The target is an EF-hand domain-containing protein from Malvaceae, or possibly one domain of it: MLCFNHSSPKSISSTCRRKTPGPVPITEAQLKATFKSFDVNKDGRLSKEELRNAFASLGAYIPRWRASRGLSLADGNGDGYVSDDELDDLVKYAMKYGYTIG

The starting design is an 87-residue minibinder: SMSYLDRRLFRIILRYLPRYIGSGGDKNVAKRAVRQMKKEGFTRSEVRMHMNALHDHFERIAKKNPKAKKFFDDLEKESIKFDWGDQ

This is the structural model for those sequences.
Amino acid sequence: MLCFNHSSPKSISSTCRRKTPGPVPITEAQLKATFKSFDVNKDGRLSKEELRNAFASLGAYIPRWRASRGLSLADGNGDGYVSDDELDDLVKYAMKYGYTIG
Amino acid sequence: SMSYLDRRLFRIILRYLPRYIGSGGDKNVAKRAVRQMKKEGFTRSEVRMHMNALHDHFERIAKKNPKAKKFFDDLEKESIKFDWGDQ
């Protein structure tokens, strides 16, 4: 179990002494949830910038390049966004990079 | 600013990038760079974290030398395939 410290004061995080388990492979469901969490304006689709931030969070070597390729593969209607119904193609692409949780 | 481990990783990149370009883009040069990273004590997770931390530097290098983009792509692919000895 990961011990998260979202917007908490640092003193609260210092009382959470649980060791983080070693990195584990992300599942497709977790990866999809991760991408959805970067839809910050909640418009039901992911911009190239939101994709870049998601790949940065996942640990991509060069997030801008992953986002550009992921968008190219998943943006079926060519509008420059990845909608919720296009996420499966994006997830399939991202699974190739061995991202981990933890 | 760059950490000590970031600097060590960056030095490996600077050693192998010219060899990669001089070889005409031989992916085995990228594999040797990954092998050197393991030899210097990096884990798969540490390389991923430090490569991500350095991505702005690598983007700048690729702007000046477009062949470097292919090196970084091959480096990531070879790192995924590489036997780090992890479970």

The site centers on the target's stretch from Gly59 to Arg66, together with Tyr97. The binder's third and fourth helices face this mixture of aromatic, aliphatic and positively charged side chains. All structures and binding outcomes here are computed predictions, with no laboratory measurement behind them. Each step alters the current lead, the best design so far, and substitutions carry forward only if they improve on it.

Step 1 makes p.Ile80Glu in helix 4, where the isoleucine rests against target Tyr97. The result is a large predicted loss. The variant cannot be placed reliably on the target, plausibly because a carboxylate is costly to bury where a hydrocarbon met the ring.

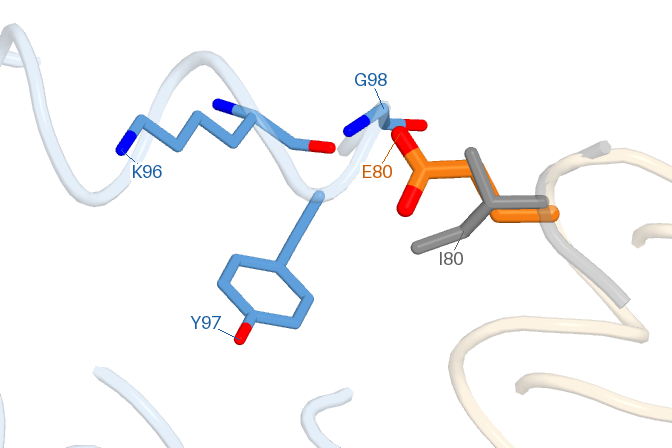
The p.Ile80Glu variant is overlaid on the earlier pose, with the old side chain gray, the new one orange, and target Lys96, Tyr97 and Gly98 blue. Throughout, dashed lines are the polar contacts of just the one model drawn; the discussion ignores those that don't recur across predictions.

Binder Glu76, a turn away, lies against target Tyr61 and Tyr97 and forms a salt bridge with Arg66. Step 2, p.Glu76Ala, brings a large predicted loss and leaves the binding arrangement uncertain. Alanine removes both reach and charge, so either could be responsible.

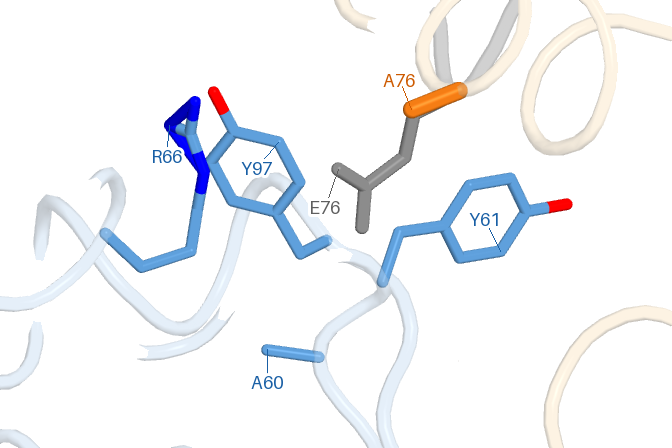
An overlay shows p.Glu76Ala among target Ala60, Tyr61, Arg66 and Tyr97.

In step 3, p.Arg48His replaces a helix 3 arginine that lies along target Gly59 and Tyr61. A predicted loss follows. Histidine keeps only the Gly59 contact, and although binder Val47 now meets Tyr61, this apparently does not make up for the shorter side chain.

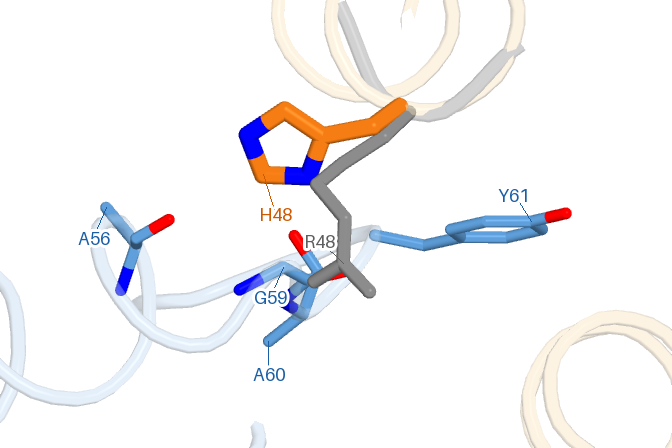
Target Ala56, Gly59, Ala60 and Tyr61 appear beside p.Arg48His, with the old binder overlaid on the new pose.

Step 4 combines p.Glu59Met + p.Phe72Lys + p.Asp73Tyr. Binder Glu59 in helix 3 touches target Ile62 and pairs with Arg64; in helix 4, Phe72 meets target Trp65 and Asp73 pairs with target Arg66. The predicted loss is large, with no dependable bound arrangement. Removing salt bridges while putting a charge beside tryptophan is probably costly, but the blame cannot be divided.

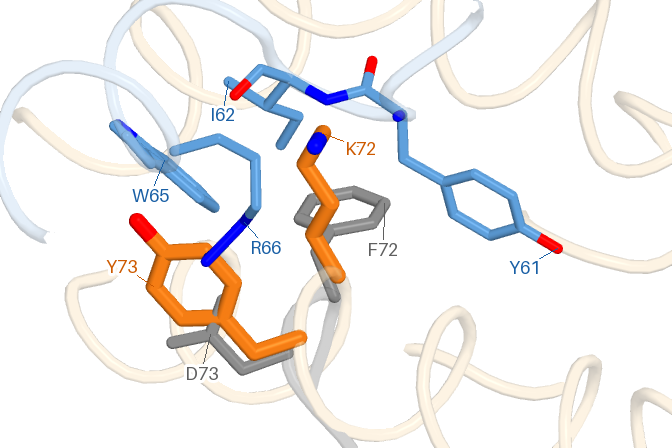
The p.Phe72Lys and p.Asp73Tyr substitutions are overlaid near target Tyr61, Ile62, Trp65 and Arg66.

Leu75 in the binder's fourth helix only grazes target Tyr61. Step 5, p.Leu75Asn, produces a large predicted loss, and the binder's placement becomes uncertain. So faint a contact does not explain this. Leucine may instead support the binder's fold, since asparagine is polar and a poorer helix former.

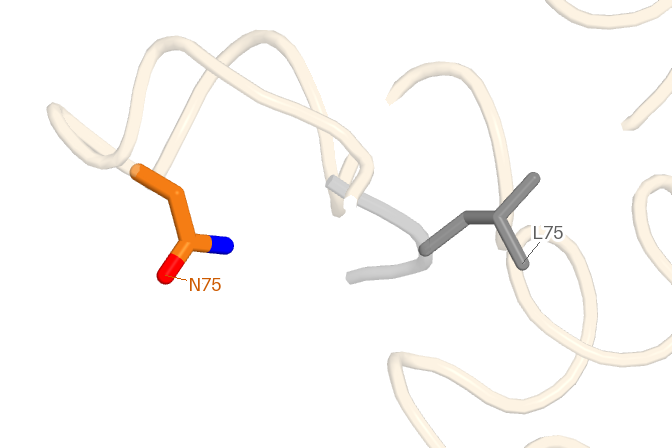
The p.Leu75Asn variant is overlaid on the earlier pose, with no target residue close enough to draw.

Step 6 introduces p.Lys77Ile at a helix 4 position with no consistent target contact. It yields a predicted gain and becomes the current lead. Ile77 settles against target Tyr97, probably extending the nonpolar surface that binder Ile80 offers the same ring.

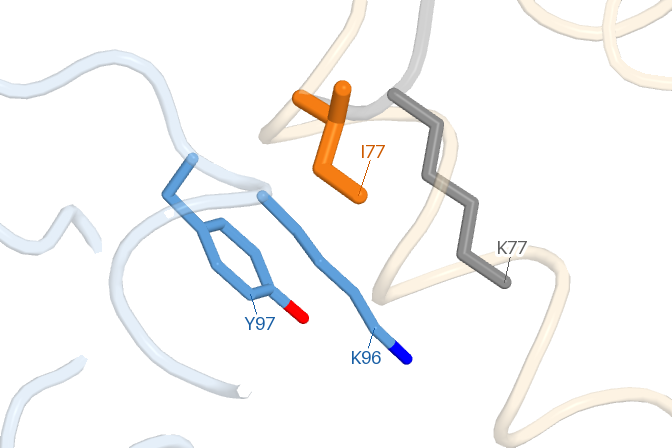
Target Lys96 and Tyr97 are shown with p.Lys77Ile.

Binder Ser45 in helix 3 also lacks a regular partner on the target. With p.Ser45Ile, step 7 incurs a large predicted loss. The isoleucine reaches target Pro23, a contact that does not account for the result. Added nonpolar contact is evidently no guarantee of improvement.

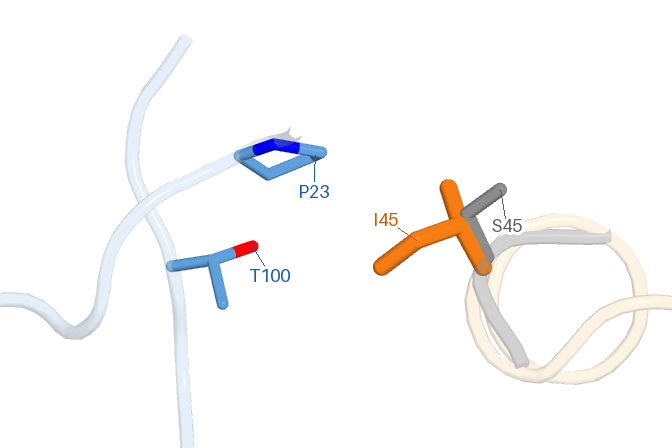
An overlay on the new pose shows p.Ser45Ile near target Pro23 and Thr100.

Step 8, p.Asp73Ile, replaces an aspartate that in the current lead hydrogen-bonds to target Trp65 and bridges to Arg66 and Arg69. A large predicted loss results, and no trustworthy complex emerges. The likely cause is that isoleucine can neither accept the hydrogen bond nor balance the arginines' charge.

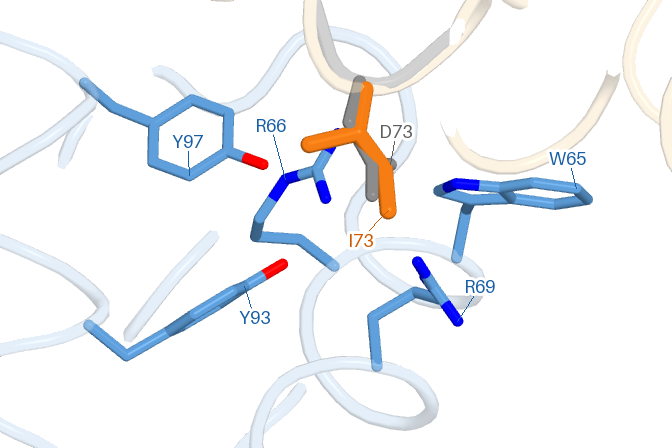
Target Trp65, Arg66, Arg69, Tyr93 and Tyr97 surround an overlay of p.Asp73Ile.

In step 9, p.Asn52Asp alters a helix 3 residue that lightly brushes target Tyr61 and Ile62. The predicted loss is large. Aspartate makes only glancing contacts from target Tyr61 to Arg64. Other contacts form nearby, but hydrogen bonds from binder His55 to target Arg64 and from binder Ser79 to target Tyr61 disappear, suggesting an unfavorable rearrangement in this background.

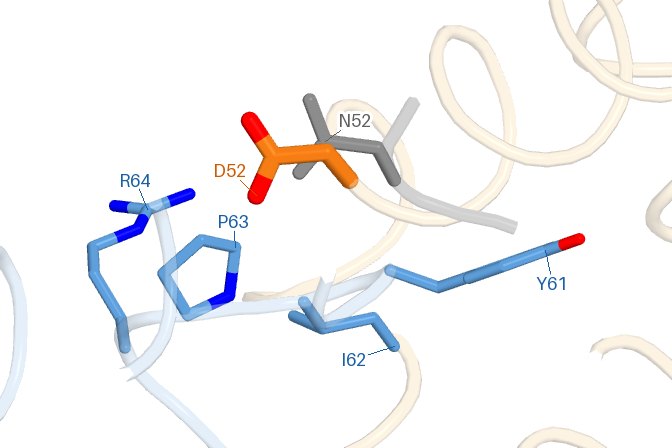
The p.Asn52Asp substitution appears with target Tyr61, Ile62, Pro63 and Arg64.

Binder Lys69 in helix 4 contacts target Trp65 and Arg69, putting two positive charges close together. Step 10, p.Lys69Ala, gives a predicted gain. Alanine still touches Trp65, so the benefit probably comes from relieving repulsion while keeping the packing. The current lead now carries Ala69 and Ile77.

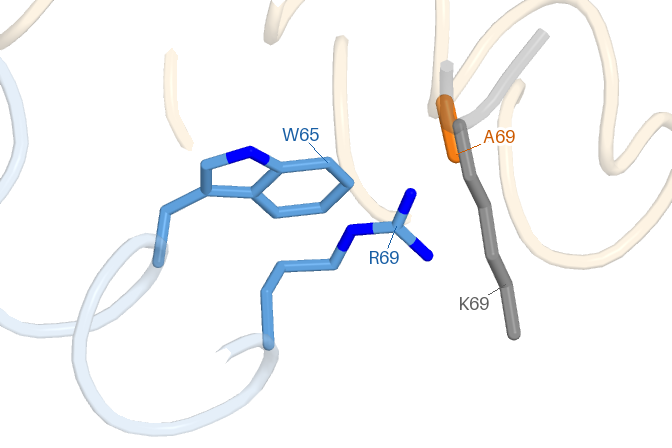
Target Trp65 and Arg69 are drawn beside p.Lys69Ala.

Step 11 applies p.Arg44Lys + p.Val47Leu + p.Lys70Asp. The first two positions, in helix 3, skim target Tyr61, and the third, in helix 4, skims target Arg69. Together they give a predicted loss. Leu47 packs against Tyr61, Asp70 pairs with Arg69 and Lys44 stays marginal. However, binder Asn52 loses a hydrogen bond to the target backbone and binder Ile80 leaves target Tyr99, which may outweigh the additions. No single substitution can be blamed.

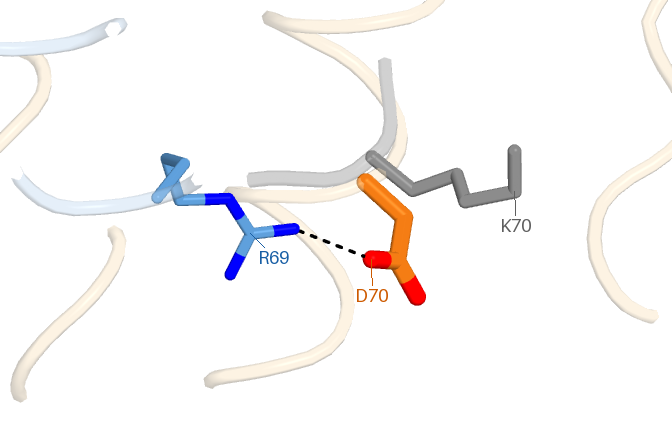
The p.Lys70Asp substitution is shown with target Arg69.

Step 12 makes p.Asp73Lys, replacing the binder's partner for target Trp65, Arg66 and Arg69. The variant suffers a large predicted loss and has no reliable placement. Lysine probably repels the arginines, but since neutral isoleucine also fares badly, losing the carboxylate may be reason enough.

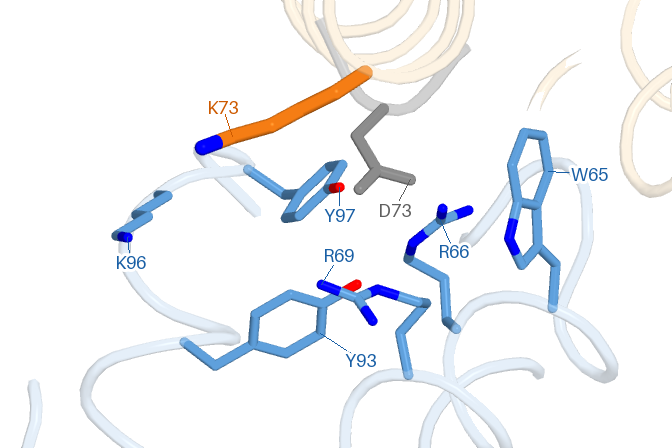
Target Trp65, Arg66, Arg69, Tyr93, Lys96 and Tyr97 frame p.Asp73Lys.

Step 13 tries p.Asn52Asp with Ala69 in place, where the asparagine hydrogen-bonds to the backbone of target Tyr61. Again there is a large predicted loss. Asp52 touches target Ile62 and engages Arg64 through a salt bridge and a bond to its backbone. Meanwhile binder Arg48 trades packing at target Gly59 for backbone hydrogen bonds, binder Met51 shifts from target Tyr61 to Ile62, and binder His55 leaves Ile62. The new salt bridge apparently does not repay this reshuffling.

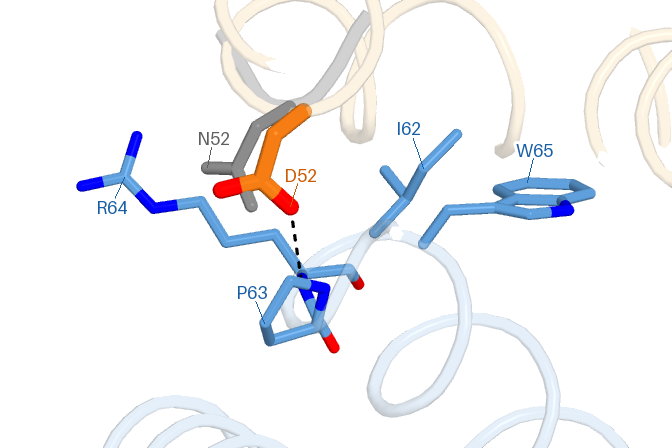
An overlay on the new pose shows p.Asn52Asp with target Ile62, Pro63, Arg64 and Trp65.

Binder His55 in helix 3 sits against target Ile62, Arg64 and Trp65. Step 14, p.His55Tyr, leads to a large predicted loss. Tyrosine keeps the same partners, but binder Arg48 and Met51 shift much as in step 13, and binder Asn52 loses its bond to the target backbone. The larger ring may favor a seating that suits its present neighbors poorly.

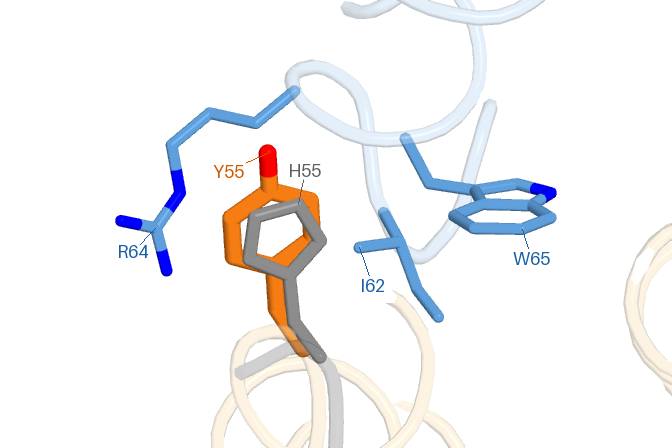
Target Ile62, Arg64 and Trp65 are shown around p.His55Tyr.

In step 15, p.Phe72Tyr adds a hydroxyl to the binder ring that packs against target Trp65. The outcome is a predicted loss. Tyr72 scarcely reaches the tryptophan, perhaps because its hydroxyl needs room or water and displaces the ring.

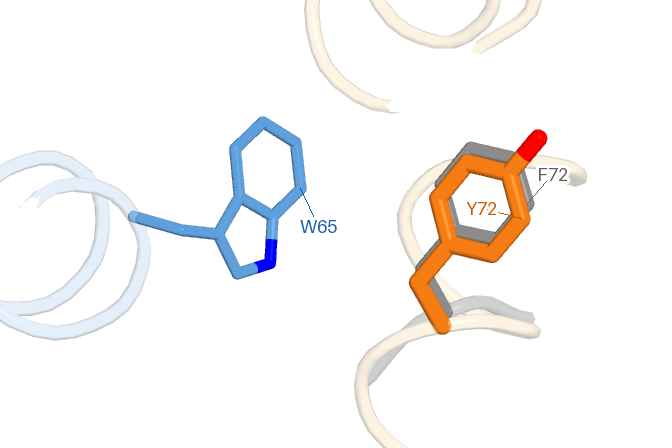
The p.Phe72Tyr substitution appears beside target Trp65.

Step 16, p.Arg48Gln, revisits the arginine lying along target Gly59 and Tyr61. It causes a large predicted loss. Glutamine touches Tyr61 and bonds to its backbone but gives up Gly59; binder His55 and Phe58 also leave target Ile62, and binder Glu76 leaves target Tyr97. Taken with the histidine result, this suggests that arginine's length, and possibly its charge, helps seat the binder.

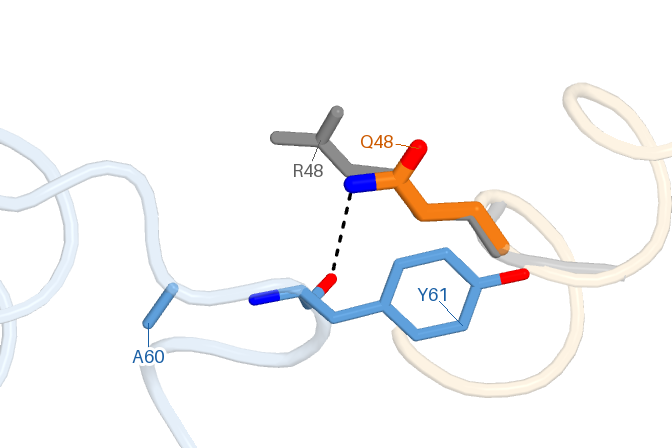
An overlay on the new pose shows p.Arg48Gln with target Ala60 and Tyr61.

Step 17 joins p.Asn52Asp + p.His55Tyr + p.Ser79Met. Binder Asn52 bonds to the backbone of target Tyr61, and binder His55 contacts target Ile62, Arg64 and Trp65. Ser79, in helix 4, touches and hydrogen-bonds to Tyr61. The combination delivers a predicted gain and becomes the current lead. Asp52 lies against target Pro63 and holds Arg64 through a salt bridge and backbone hydrogen bonds, Tyr55 covers Arg64 and Trp65, and Met79 spans Tyr61 and Ile62 while its backbone bonds to Tyr61.

Two of these substitutions are each strongly unfavorable alone on the same lead, so the effects are not additive. Methionine may supply packing that the shifted interface needs, or aspartate and tyrosine may accommodate each other. No variant separates these explanations.

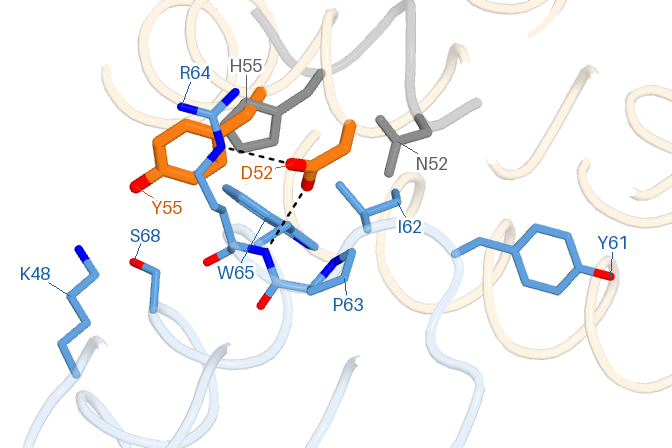
The p.Asn52Asp and p.His55Tyr substitutions are shown with target Lys48, Tyr61 through Trp65, and Ser68.

Step 18 makes p.Tyr55Leu, replacing the ring that lies against target Arg64 and Trp65. This gives a predicted loss, so tyrosine stays. Leucine keeps both partners and adds target Ile62, but binder Asp52 loses its contact with target Pro63 and a bond to the Arg64 backbone, and binder Arg48 loses a hydrogen bond to target Tyr61. In this background, tyrosine probably helps position its neighbors.

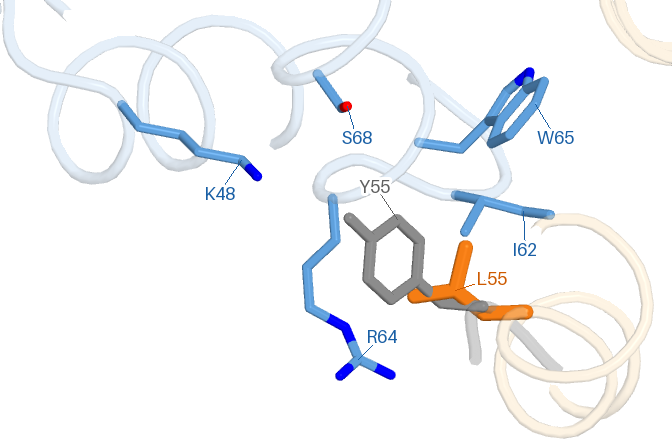
Target Lys48, Ile62, Arg64, Trp65 and Ser68 appear with p.Tyr55Leu.

The best design overall comes from step 17 and carries p.Asn52Asp + p.His55Tyr + p.Lys69Ala + p.Lys77Ile + p.Ser79Met. It shows a large predicted gain over the start, with a confidently modelled interface. Its sequence is: SMSYLDRRLFRIILRYLPRYIGSGGDKNVAKRAVRQMKKEGFTRSEVRMHMDALYDHFERIAKKNPKAAKFFDDLEIEMIKFDWGDQ

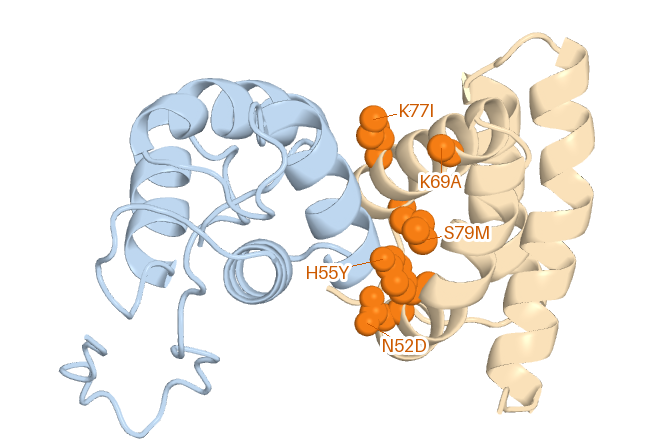
The whole final complex has the target in pale blue and the binder in pale orange, with side chains that differ from the start as orange spheres.

Against this target, the predictions favor nonpolar cover for the aromatic residues and well-placed acids for the arginines. On the binder's fourth helix, that means Ile77 and Ile80 against target Tyr97, and Phe72 and a small, uncharged Ala69 against target Trp65. Binder Asp73 and Glu76 supply carboxylates for target Arg66, with Asp73 also serving Arg69. On the third helix, a long Arg48 is preferred along target Gly59 and Tyr61. Binder Asp52, Tyr55 and Met79 are favored as a set, offering an acid, a ring and a flexible nonpolar chain to target Tyr61 through Trp65.

The predictions disfavor removing the binder's acids at 73 or 76, putting an acid at 80, shortening Arg48, adding a hydroxyl to Phe72, or introducing Asp52 or Tyr55 alone. They also advise care at binder Ser45 and Leu75, where substitutions prove costly despite little direct contact with the target.